The target was ComA operon protein 2 from Actinomycetota, or possibly one domain of it. Its site combined a loop-rich stretch near the amino terminus, a strand with both acidic and hydrophobic side chains, and a hydrophobic patch on a nearby helix.

Target sequence: MEIDPKNFPRDGFLELLGVEVIDLTPERCEVRLEINDTHHQPYGIVHGGVYCTLAESAASVGAVMAIGGKPAVGMSNHTDFLRSMREGTITAVATPIHVGRSSQLWEVDMTDQEGRKVAQSKVRLFNLPDGVAD

Starting nanobody: QVQLVESGGGLVQAGGSLRLSCAASGLKFVLYNMGWFRQAPGKEREFVAAIILGGITLYADSVKGRFTISRDNSKNTQYLQMNSLKPEDTAVYYCAAVNLLGRFREERINYWGQGTQVTVSS

Backbone model:
């Protein structure tokens, strides 16, 4: 994949949402999102898809690190929405349940700026064979 | 006090090679996609190469096949091997870092190095 900076798209999905990795080890990935208007569904609370995206992002980064920086791709994402939010900060922490040769299962706990649980996910990923990612 | 410090620049004849290094301090290196931009006199700064999450490498068309980017997380350092250099490669080369979830785009870069001069003579 080759990109000329003069022709870069304005934003990718995660850049548009403002998701950032703030801590990372092979056993834990923490991402954070400061809520703004682009995250809202029509009634002004955070869209459920935002939590799914945070879970997918945290688990995917964690999964890659768990296998030595090799690529992994999402297979499924099951997210439970536990408490609505309108503003503030969402923190998502992904930890592994199982890291196998071919696949991984991660759980992701999401909390608001006061530490209250707002969502929880299970994310399953497939470990790509060496030389397949692109 | 994040610092990105480039080294390895200099003067080289066309067809020659240089290896640039960028040592990082004051940041958790593993949290960042790393890469290089360059700026020739009187021109806009342009993307050269990046190494991003998953070990994926990205190259500008003008350097593809000639430049190779790599990183060593244990040394908090990234490298740019530049082969078959052309006078058009003459520029100040800047080390750049962006959060792992950010695209490697000039306006999204979190940290910049001071730059190192590369001059390719005819």
């Amino acid at each position: 994949m080759e990109i000329d900076p003069k022709n870069f798209p304005r934003d990718g999905f995660l850049e548009l949402l403002g998701v950032e990795v703030i801590d990372l080890t092979p056993e834990r990935c923490e991402v954070r999102l400061e809520i703004n208007d682009t995250h809202h569904q029509p009634y002004g609370i955070v869209h459920g898809g935002v939590y799914c995206t945070l879970a997918e992002s945290a688990a995917s980064v964690g999964a890659v690190m768990a296998i030595g920086g090799k690529p992994a791709v999402g297979m499924s994402n099951h997210t439970d929405f536990l408490r609505s939010m309108r503003e503030g900060t969402i923190t998502a922490v992904a930890t592994p349940i199982h890291v196998g040769r071919s696949s991984q299962l991660w759980e992701v706990d999401m909390t608001d700026q006061e530490g209250r649980k707002v969502a929880q996910s299970k994310v399953r990923l497939f470990n790509l064979p060496d030389g397949v990612a692109d | 006090q994040v610092q990105l410090v480039e080294s390895g620049g200099g003067l080289v004849q066309a067809g020659g090679s240089l290896r640039l290094s960028c040592a990082a301090s004051g940041l958790k290196f593993v949290l960042y996609n790393m890469g290089w931009f360059r700026q020739a006199p009187g021109k806009e700064r342009e993307f050269v190469a990046a190494i991003i999450l998953g070990g994926i490498t990205l190259y500008a068309d003008s350097v593809k096949g000639r430049f190779t980017i790599s990183r060593d997380n244990s040394k908090n350092t990234q490298y740019l091997q530049m082969n078959s250099l052309k006078p058009e490669d003459t520029a100040v080369y800047y080390c750049a870092a962006v959060n792992l979830l950010g695209r490697f785009r000039e306006e999204r870069i979190n940290y910049w190095g001071q730059g190192t001069q590369v001059t390719v003579s005819s």

All structures and binding effects described here were inferred by computation, and none was observed in an experiment. Residues are numbered sequentially along each chain, without an antibody numbering scheme.

At the start, the binder's CDR1 loop lay against the strand, CDR2 reached the helical patch, and CDR3 stretched from target Val21 to the loop around target Asp11. Each candidate was made from the reference, meaning the best design so far, and compared with it.

## Candidate 1: G102K

The replacement G102K, in CDR3, scored above the starting design. Glycine had only grazed target Glu15, whereas lysine lay against Glu15 and Glu20 and formed a salt bridge with the latter. A long, positive side chain probably suited this acidic surface. Elsewhere, binder Asp61 gained a salt bridge to target Lys6. This candidate became the reference.

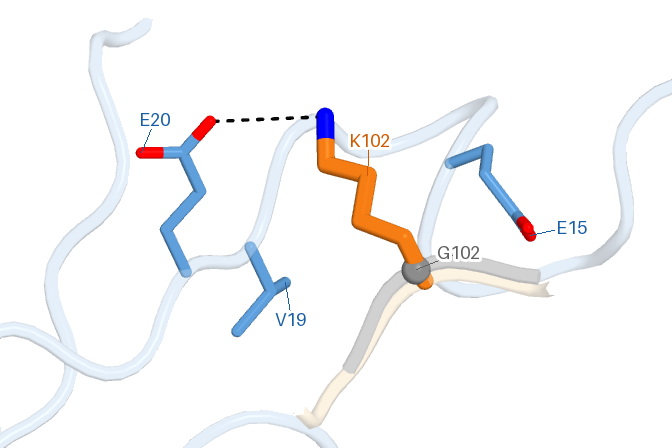
G102K beside target Glu15, Val19 and Glu20, with the old side chain gray, the new one orange and target residues blue. Dashes in these pictures mark polar contacts in a single prediction; some don't hold up in repeat predictions, and the text doesn't count them.

## Candidate 2: G54S/R103V

Pairing G54S in CDR2 with R103V in CDR3 scored far below the reference, and the binder could not be placed reliably. Binder Gly54 had skimmed target Val64 and Gly69. Binder Arg103 had touched target Phe8, Gly12 and Glu15 and hydrogen-bonded to the Arg10 backbone, a bond that valine's side chain cannot make. Either replacement could have caused the fall.

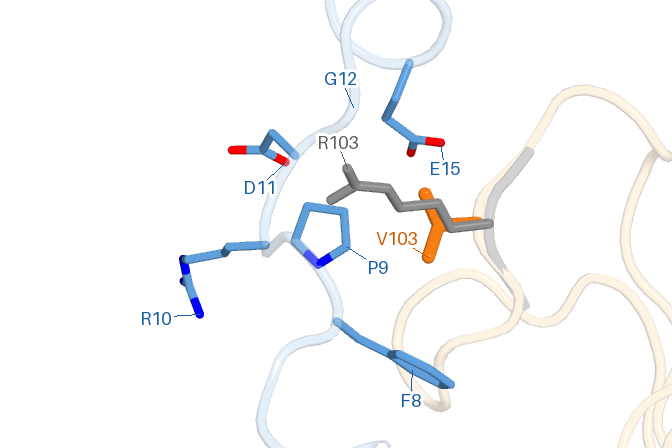
R103V beside target Phe8 through Gly12 and Glu15.

## Candidate 3: R103W

R103W scored below the reference. Tryptophan rested on target Phe8, Pro9 and Gly12, but the hydrogen bonds to Arg10 and Glu15 were gone, and binder Asn99 lost contact with target Glu20. A broad aromatic ring apparently could not stand in for arginine's mix of packing, charge and hydrogen bonding.

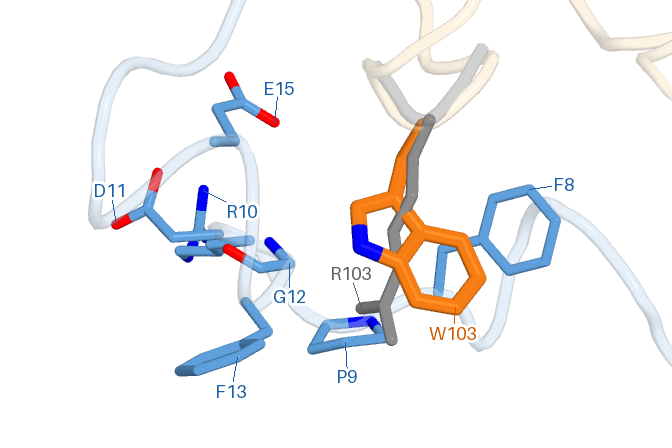
R103W with target Phe8 through Phe13 and Glu15.

## Candidate 4: G54V

With G54V, the design scored below the reference. Valine made firmer contact with target Val64 than glycine had, but its binder neighbour Leu53 came away from both target Val61 and Val64. The added bulk seems to have won one hydrophobic contact by displacing an established one.

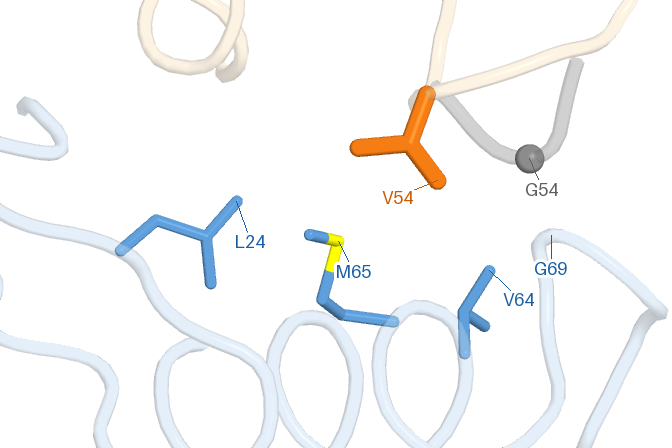
G54V near target Leu24, Val64, Met65 and Gly69, with the old binder laid onto the new pose.

## Candidate 5: L101E

L101E, in CDR3, fell far below the reference and left no trustworthy model of the complex. Leucine had nestled among target Leu14, Val19, Glu20, Val21 and Ser57. Glutamate would have brought a negative charge into largely hydrophobic surroundings, next to another acid, which was probably costly on both counts.

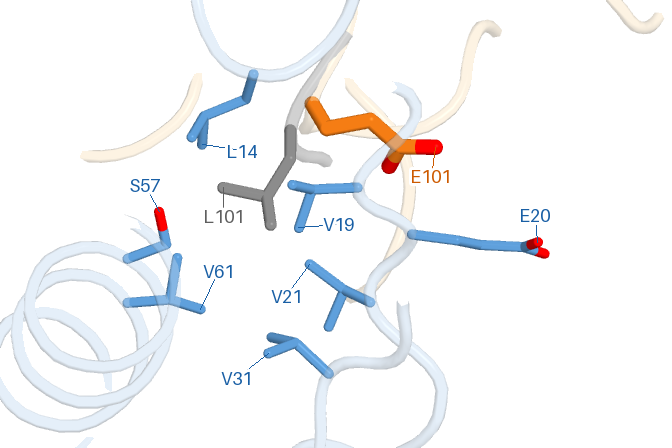
L101E among target Leu14, Val19, Glu20, Val21 and Ser57.

## Candidate 6: N99Y/L101I

The CDR3 pair N99Y/L101I scored far below the reference, with no dependable placement on the target. Binder Asn99 had touched target Glu20 and hydrogen-bonded to the Val21 backbone. Tyrosine may have been too large to preserve that bond, while isoleucine changed the shape presented to target Leu14 and Val19. Their effects could not be separated.

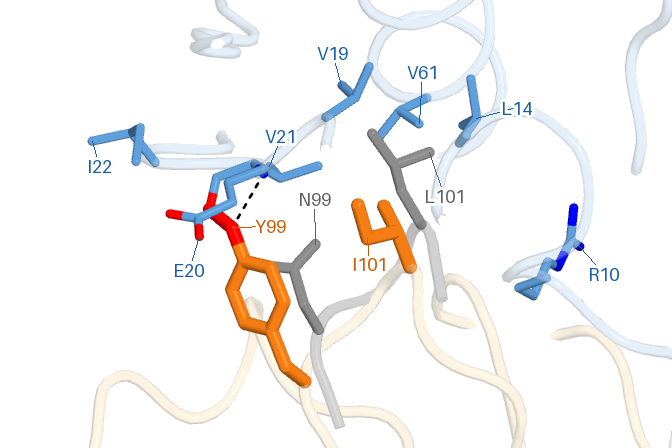
N99Y/L101I near target Leu14 and Val19 through Ile22.

## Candidate 7: G54Q

G54Q put the design far below the reference. Its position on the target was too uncertain for new contacts to be read. Taken with the valine result, this suggested that binder Gly54 mattered either because space near target Val64 and Gly69 was tight or because CDR2 needed glycine's backbone freedom.

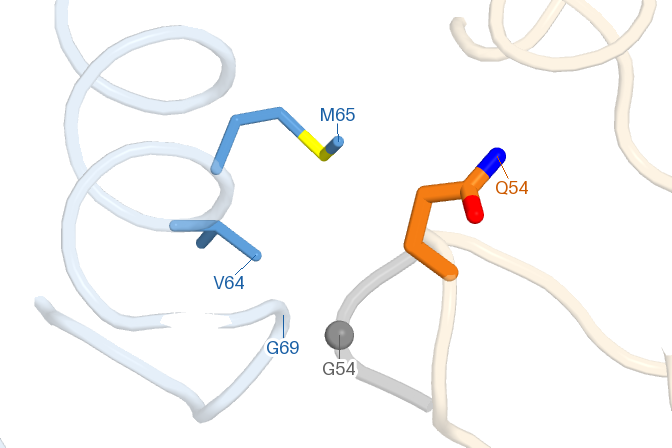
G54Q near target Val64, Met65 and Gly69, with the variant laid onto the earlier design's pose.

## Candidate 8: N99V/R105P

Together, N99V/R105P in CDR3 scored far below the reference, and no convincing complex emerged. Binder Arg105 had formed a salt bridge with target Asp11 and hydrogen bonds to the backbone of Phe8 and Pro9. Proline could supply none of these, nor could valine reproduce the bond from binder Asn99 to target Val21. Either loss might have been enough.

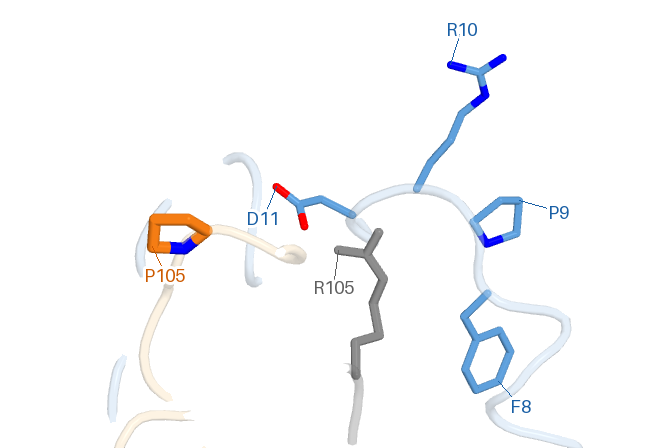
R105P beside target Phe8 through Asp11, with the variant laid onto the earlier design's pose.

## Candidate 9: K28I/R105G

The score for K28I/R105G was far below the reference, and the binder's placement was unresolved. Both replacements removed a salt bridge, one from CDR1 Lys28 to target Asp23 and the other from CDR3 Arg105 to target Asp11. The result fitted a site that favored positive partners, though it did not show which bridge mattered more.

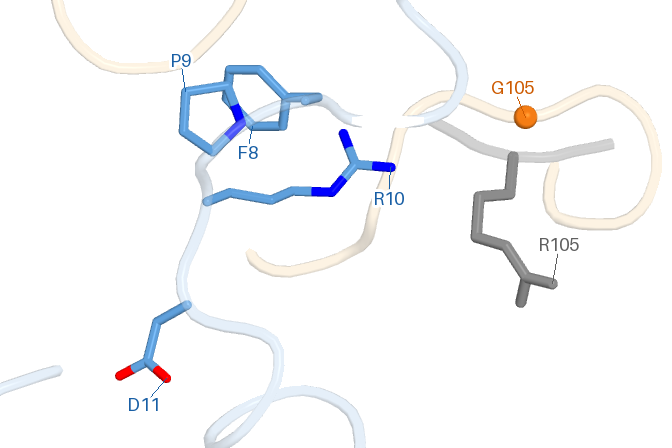
R105G with target Phe8, Pro9, Arg10 and Asp11.

## Candidate 10: L31I/L101T

L31I/L101T scored above the reference. In CDR1, isoleucine kept leucine's contacts with target Val21, Ile22 and Asp23 but let go of Leu24. In CDR3, threonine stayed against target Leu14, Val19 and Glu20, gave up Val21 and Ser57, and added a hydrogen bond to the Val19 backbone. Binder Arg108 also gained a salt bridge to target Glu15.

Threonine offers both a methyl and a hydroxyl, which may have suited a hydrophobic spot with accessible backbone. Neither replacement was tested alone, and both were carried forward.

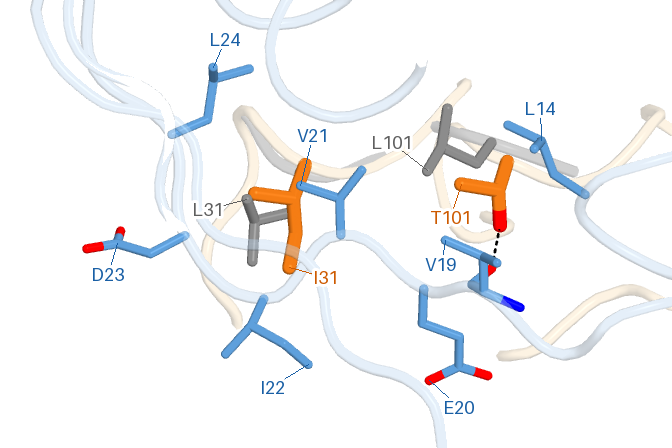
L31I/L101T along target Leu14 and Val19 through Leu24.

## Candidate 11: R103S

R103S came in below the new reference. Serine preserved the hydrogen bonds to target Arg10 and Glu15, and even added another to Glu15, but it lost arginine's contact with Phe8. Binder Arg105 also lost its bond to target Pro9. Since tryptophan had offered packing and serine hydrogen bonds, arginine's advantage may have been providing both, along with a positive charge.

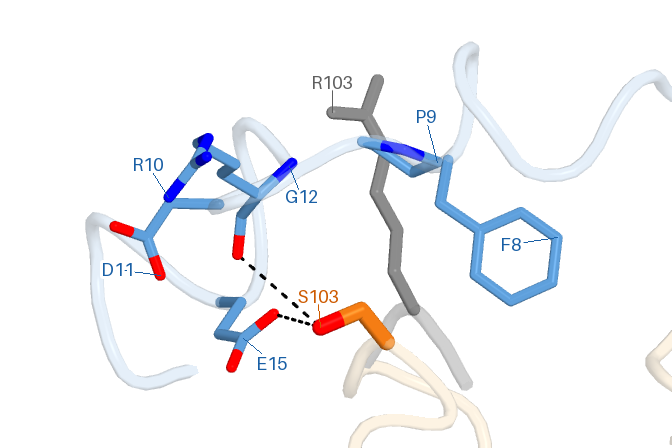
R103S beside target Phe8 through Gly12 and Glu15.

## Candidate 12: N99F

On its own, N99F scored far below the reference and yielded no reliable binding geometry. Asparagine had lain against target Glu20 and Val21 while bonding to the Val21 backbone. Phenylalanine is bulkier, and its ring cannot make that bond. A need for a compact polar side chain here would also fit the earlier pairs containing tyrosine and valine.

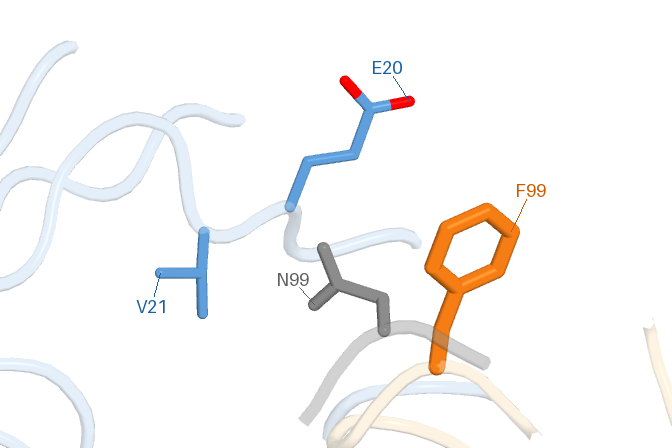
N99F next to target Glu20 and Val21.

## Candidate 13: V30I

V30I, in CDR1, scored about level with the reference. Valine had touched target Leu24, and the slightly longer isoleucine reached Met65 as well. The extra hydrophobic contact brought no clear benefit, so binder Val30 stayed.

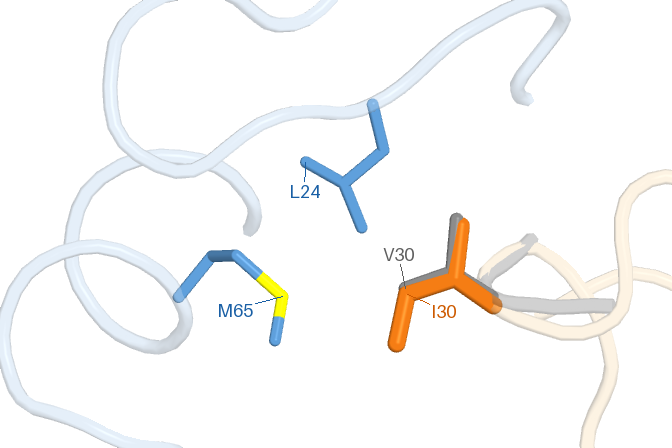
V30I next to target Leu24 and Met65.

## Candidate 14: F104M

F104M lifted the score above the reference and was kept. Neither phenylalanine nor methionine at this CDR3 position made a lasting contact with the target, so the contacts did not explain the gain.

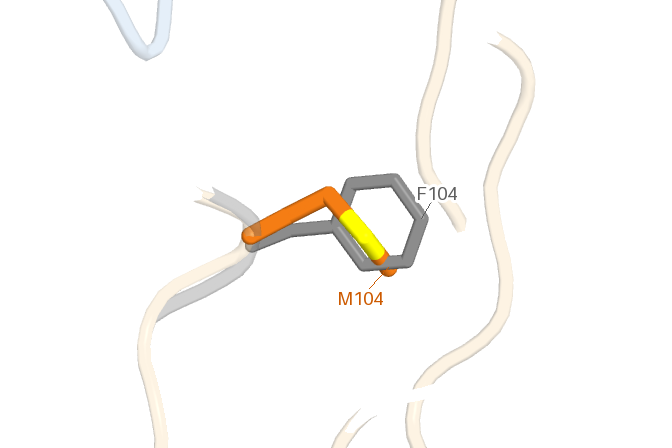
F104M, with no target residue close enough to be drawn.

## Candidate 15: L58G

In CDR2, L58G scored below the reference. Leucine had rested on target Ile3, which glycine scarcely reached, and the binder's framework residue Phe47 lost contact with target Pro5. Removing the side chain probably loosened the hydrophobic packing against the target's amino-terminal stretch.

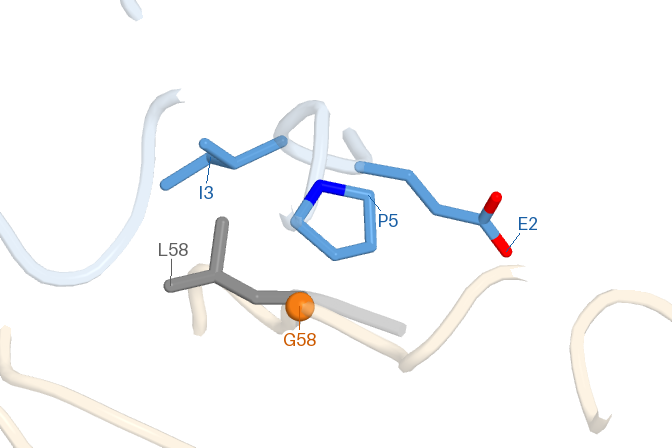
L58G near target Glu2, Ile3 and Pro5.

## Candidate 16: L58G/N110D

The combination L58G/N110D scored above the reference. Binder Gly58 again only brushed target Ile3, and CDR3 position 110 had no stable target contact as either asparagine or aspartate. This time, however, binder Ile52 settled on target Ile3 and binder Phe47 gained target Asp4. Binder Asp61 no longer sat close to the like charge of that aspartate, while binder Val30 lost target Met65.

Because L58G alone had lowered the score of the same reference, N110D made the difference, presumably indirectly. Whether it would have helped without L58G was not tested. Both were carried forward.

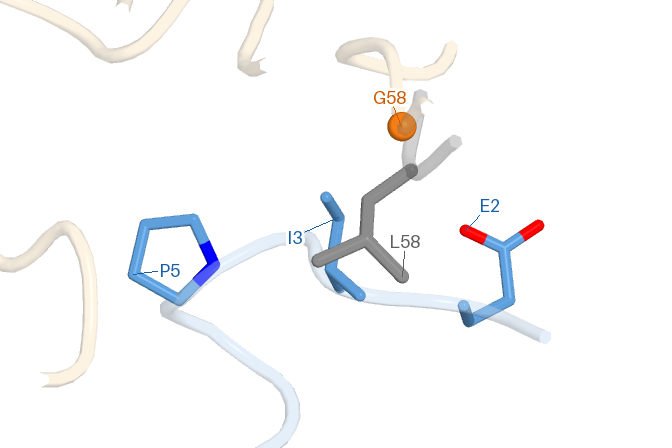
L58G alongside target Glu2, Ile3 and Pro5.

## Candidate 17: T101H

T101H dropped far below the reference. Histidine touched target Leu14, Val19 and Val21 and hydrogen-bonded to Ser57, but lost threonine's contact with Glu20 and its bond to the Val19 backbone. Binder Arg105 also lost its bond to target Pro9. Leucine had been tolerated without the Val19 bond, so the rigid, polar ring may itself have fitted poorly.

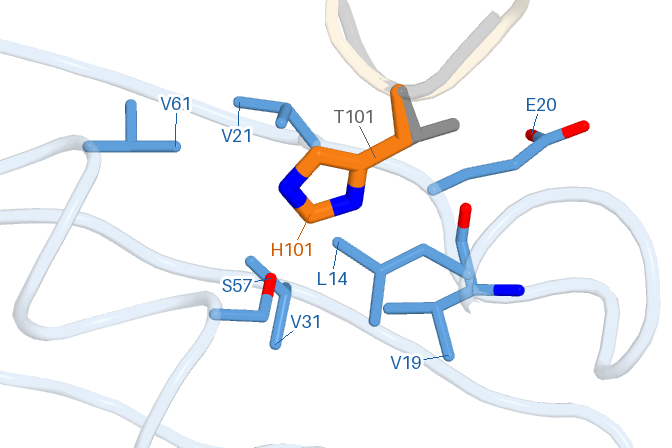
T101H among target Leu14, Val19, Glu20, Val21 and Ser57.

## Candidate 18: R108V

With R108V in CDR3, the candidate scored below the reference. Arginine had formed salt bridges with target Asp11 and Glu15, whereas valine merely leaned on Glu15. Binder Arg105 picked up a bridge to target Glu15, but binder Phe47 and Ile52 lost their contacts with target Asp4 and Ile3. These paired acids seemed to favor a second arginine over a short hydrophobic side chain.

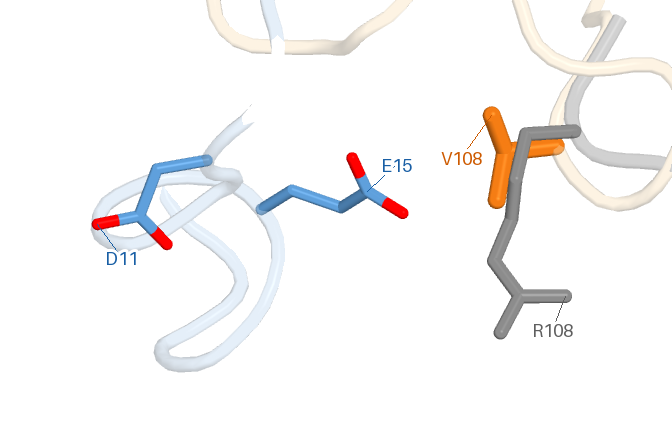
R108V beside target Asp11 and Glu15.

## The resulting design

The best design overall was candidate 16, carrying L31I/L58G/L101T/G102K/F104M/N110D. It scored far above the start, and its interface was predicted with confidence.

Final sequence: QVQLVESGGGLVQAGGSLRLSCAASGLKFVIYNMGWFRQAPGKEREFVAAIILGGITGYADSVKGRFTISRDNSKNTQYLQMNSLKPEDTAVYYCAAVNLTKRMREERIDYWGQGTQVTVSS

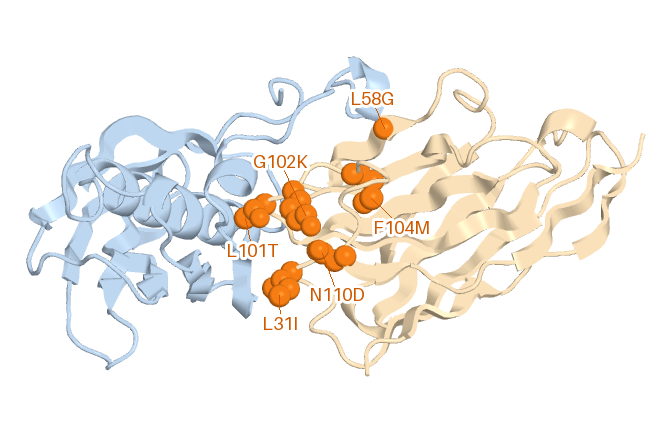
The whole final complex, with the target pale blue, the binder pale orange and side chains that differ from the start as orange spheres.

The predictions favored a binder that met this target's acids with positive side chains. Binder Lys28 paired with target Asp23, and binder Arg105 and Arg108 with target Asp11, while binder Lys102 and Arg108 lay against target Glu15. At binder position 103, arginine was preferred for reaching both target Phe8 and the Arg10 backbone.

Along the strand, they favored compact polar residues that bonded to the backbone, with binder Asn99 at target Val21 and binder Thr101 at target Val19. Hydrophobic residues completed the interface: binder Val30, Ile31 and Leu100 on the strand, Leu53 on the helical patch, and Phe47, Ile52 and Ile56 on the amino-terminal stretch. Binder Met104 and Asp110 were favored without steady target contact, and Gly58 only in company with Asp110.

The predictions argued against enlarging binder Gly54, placing an aromatic ring at 99, putting glutamate or histidine at 101, or trading the interface arginines for neutral residues. A new contact was often a poor bargain when it came at the expense of those already in place.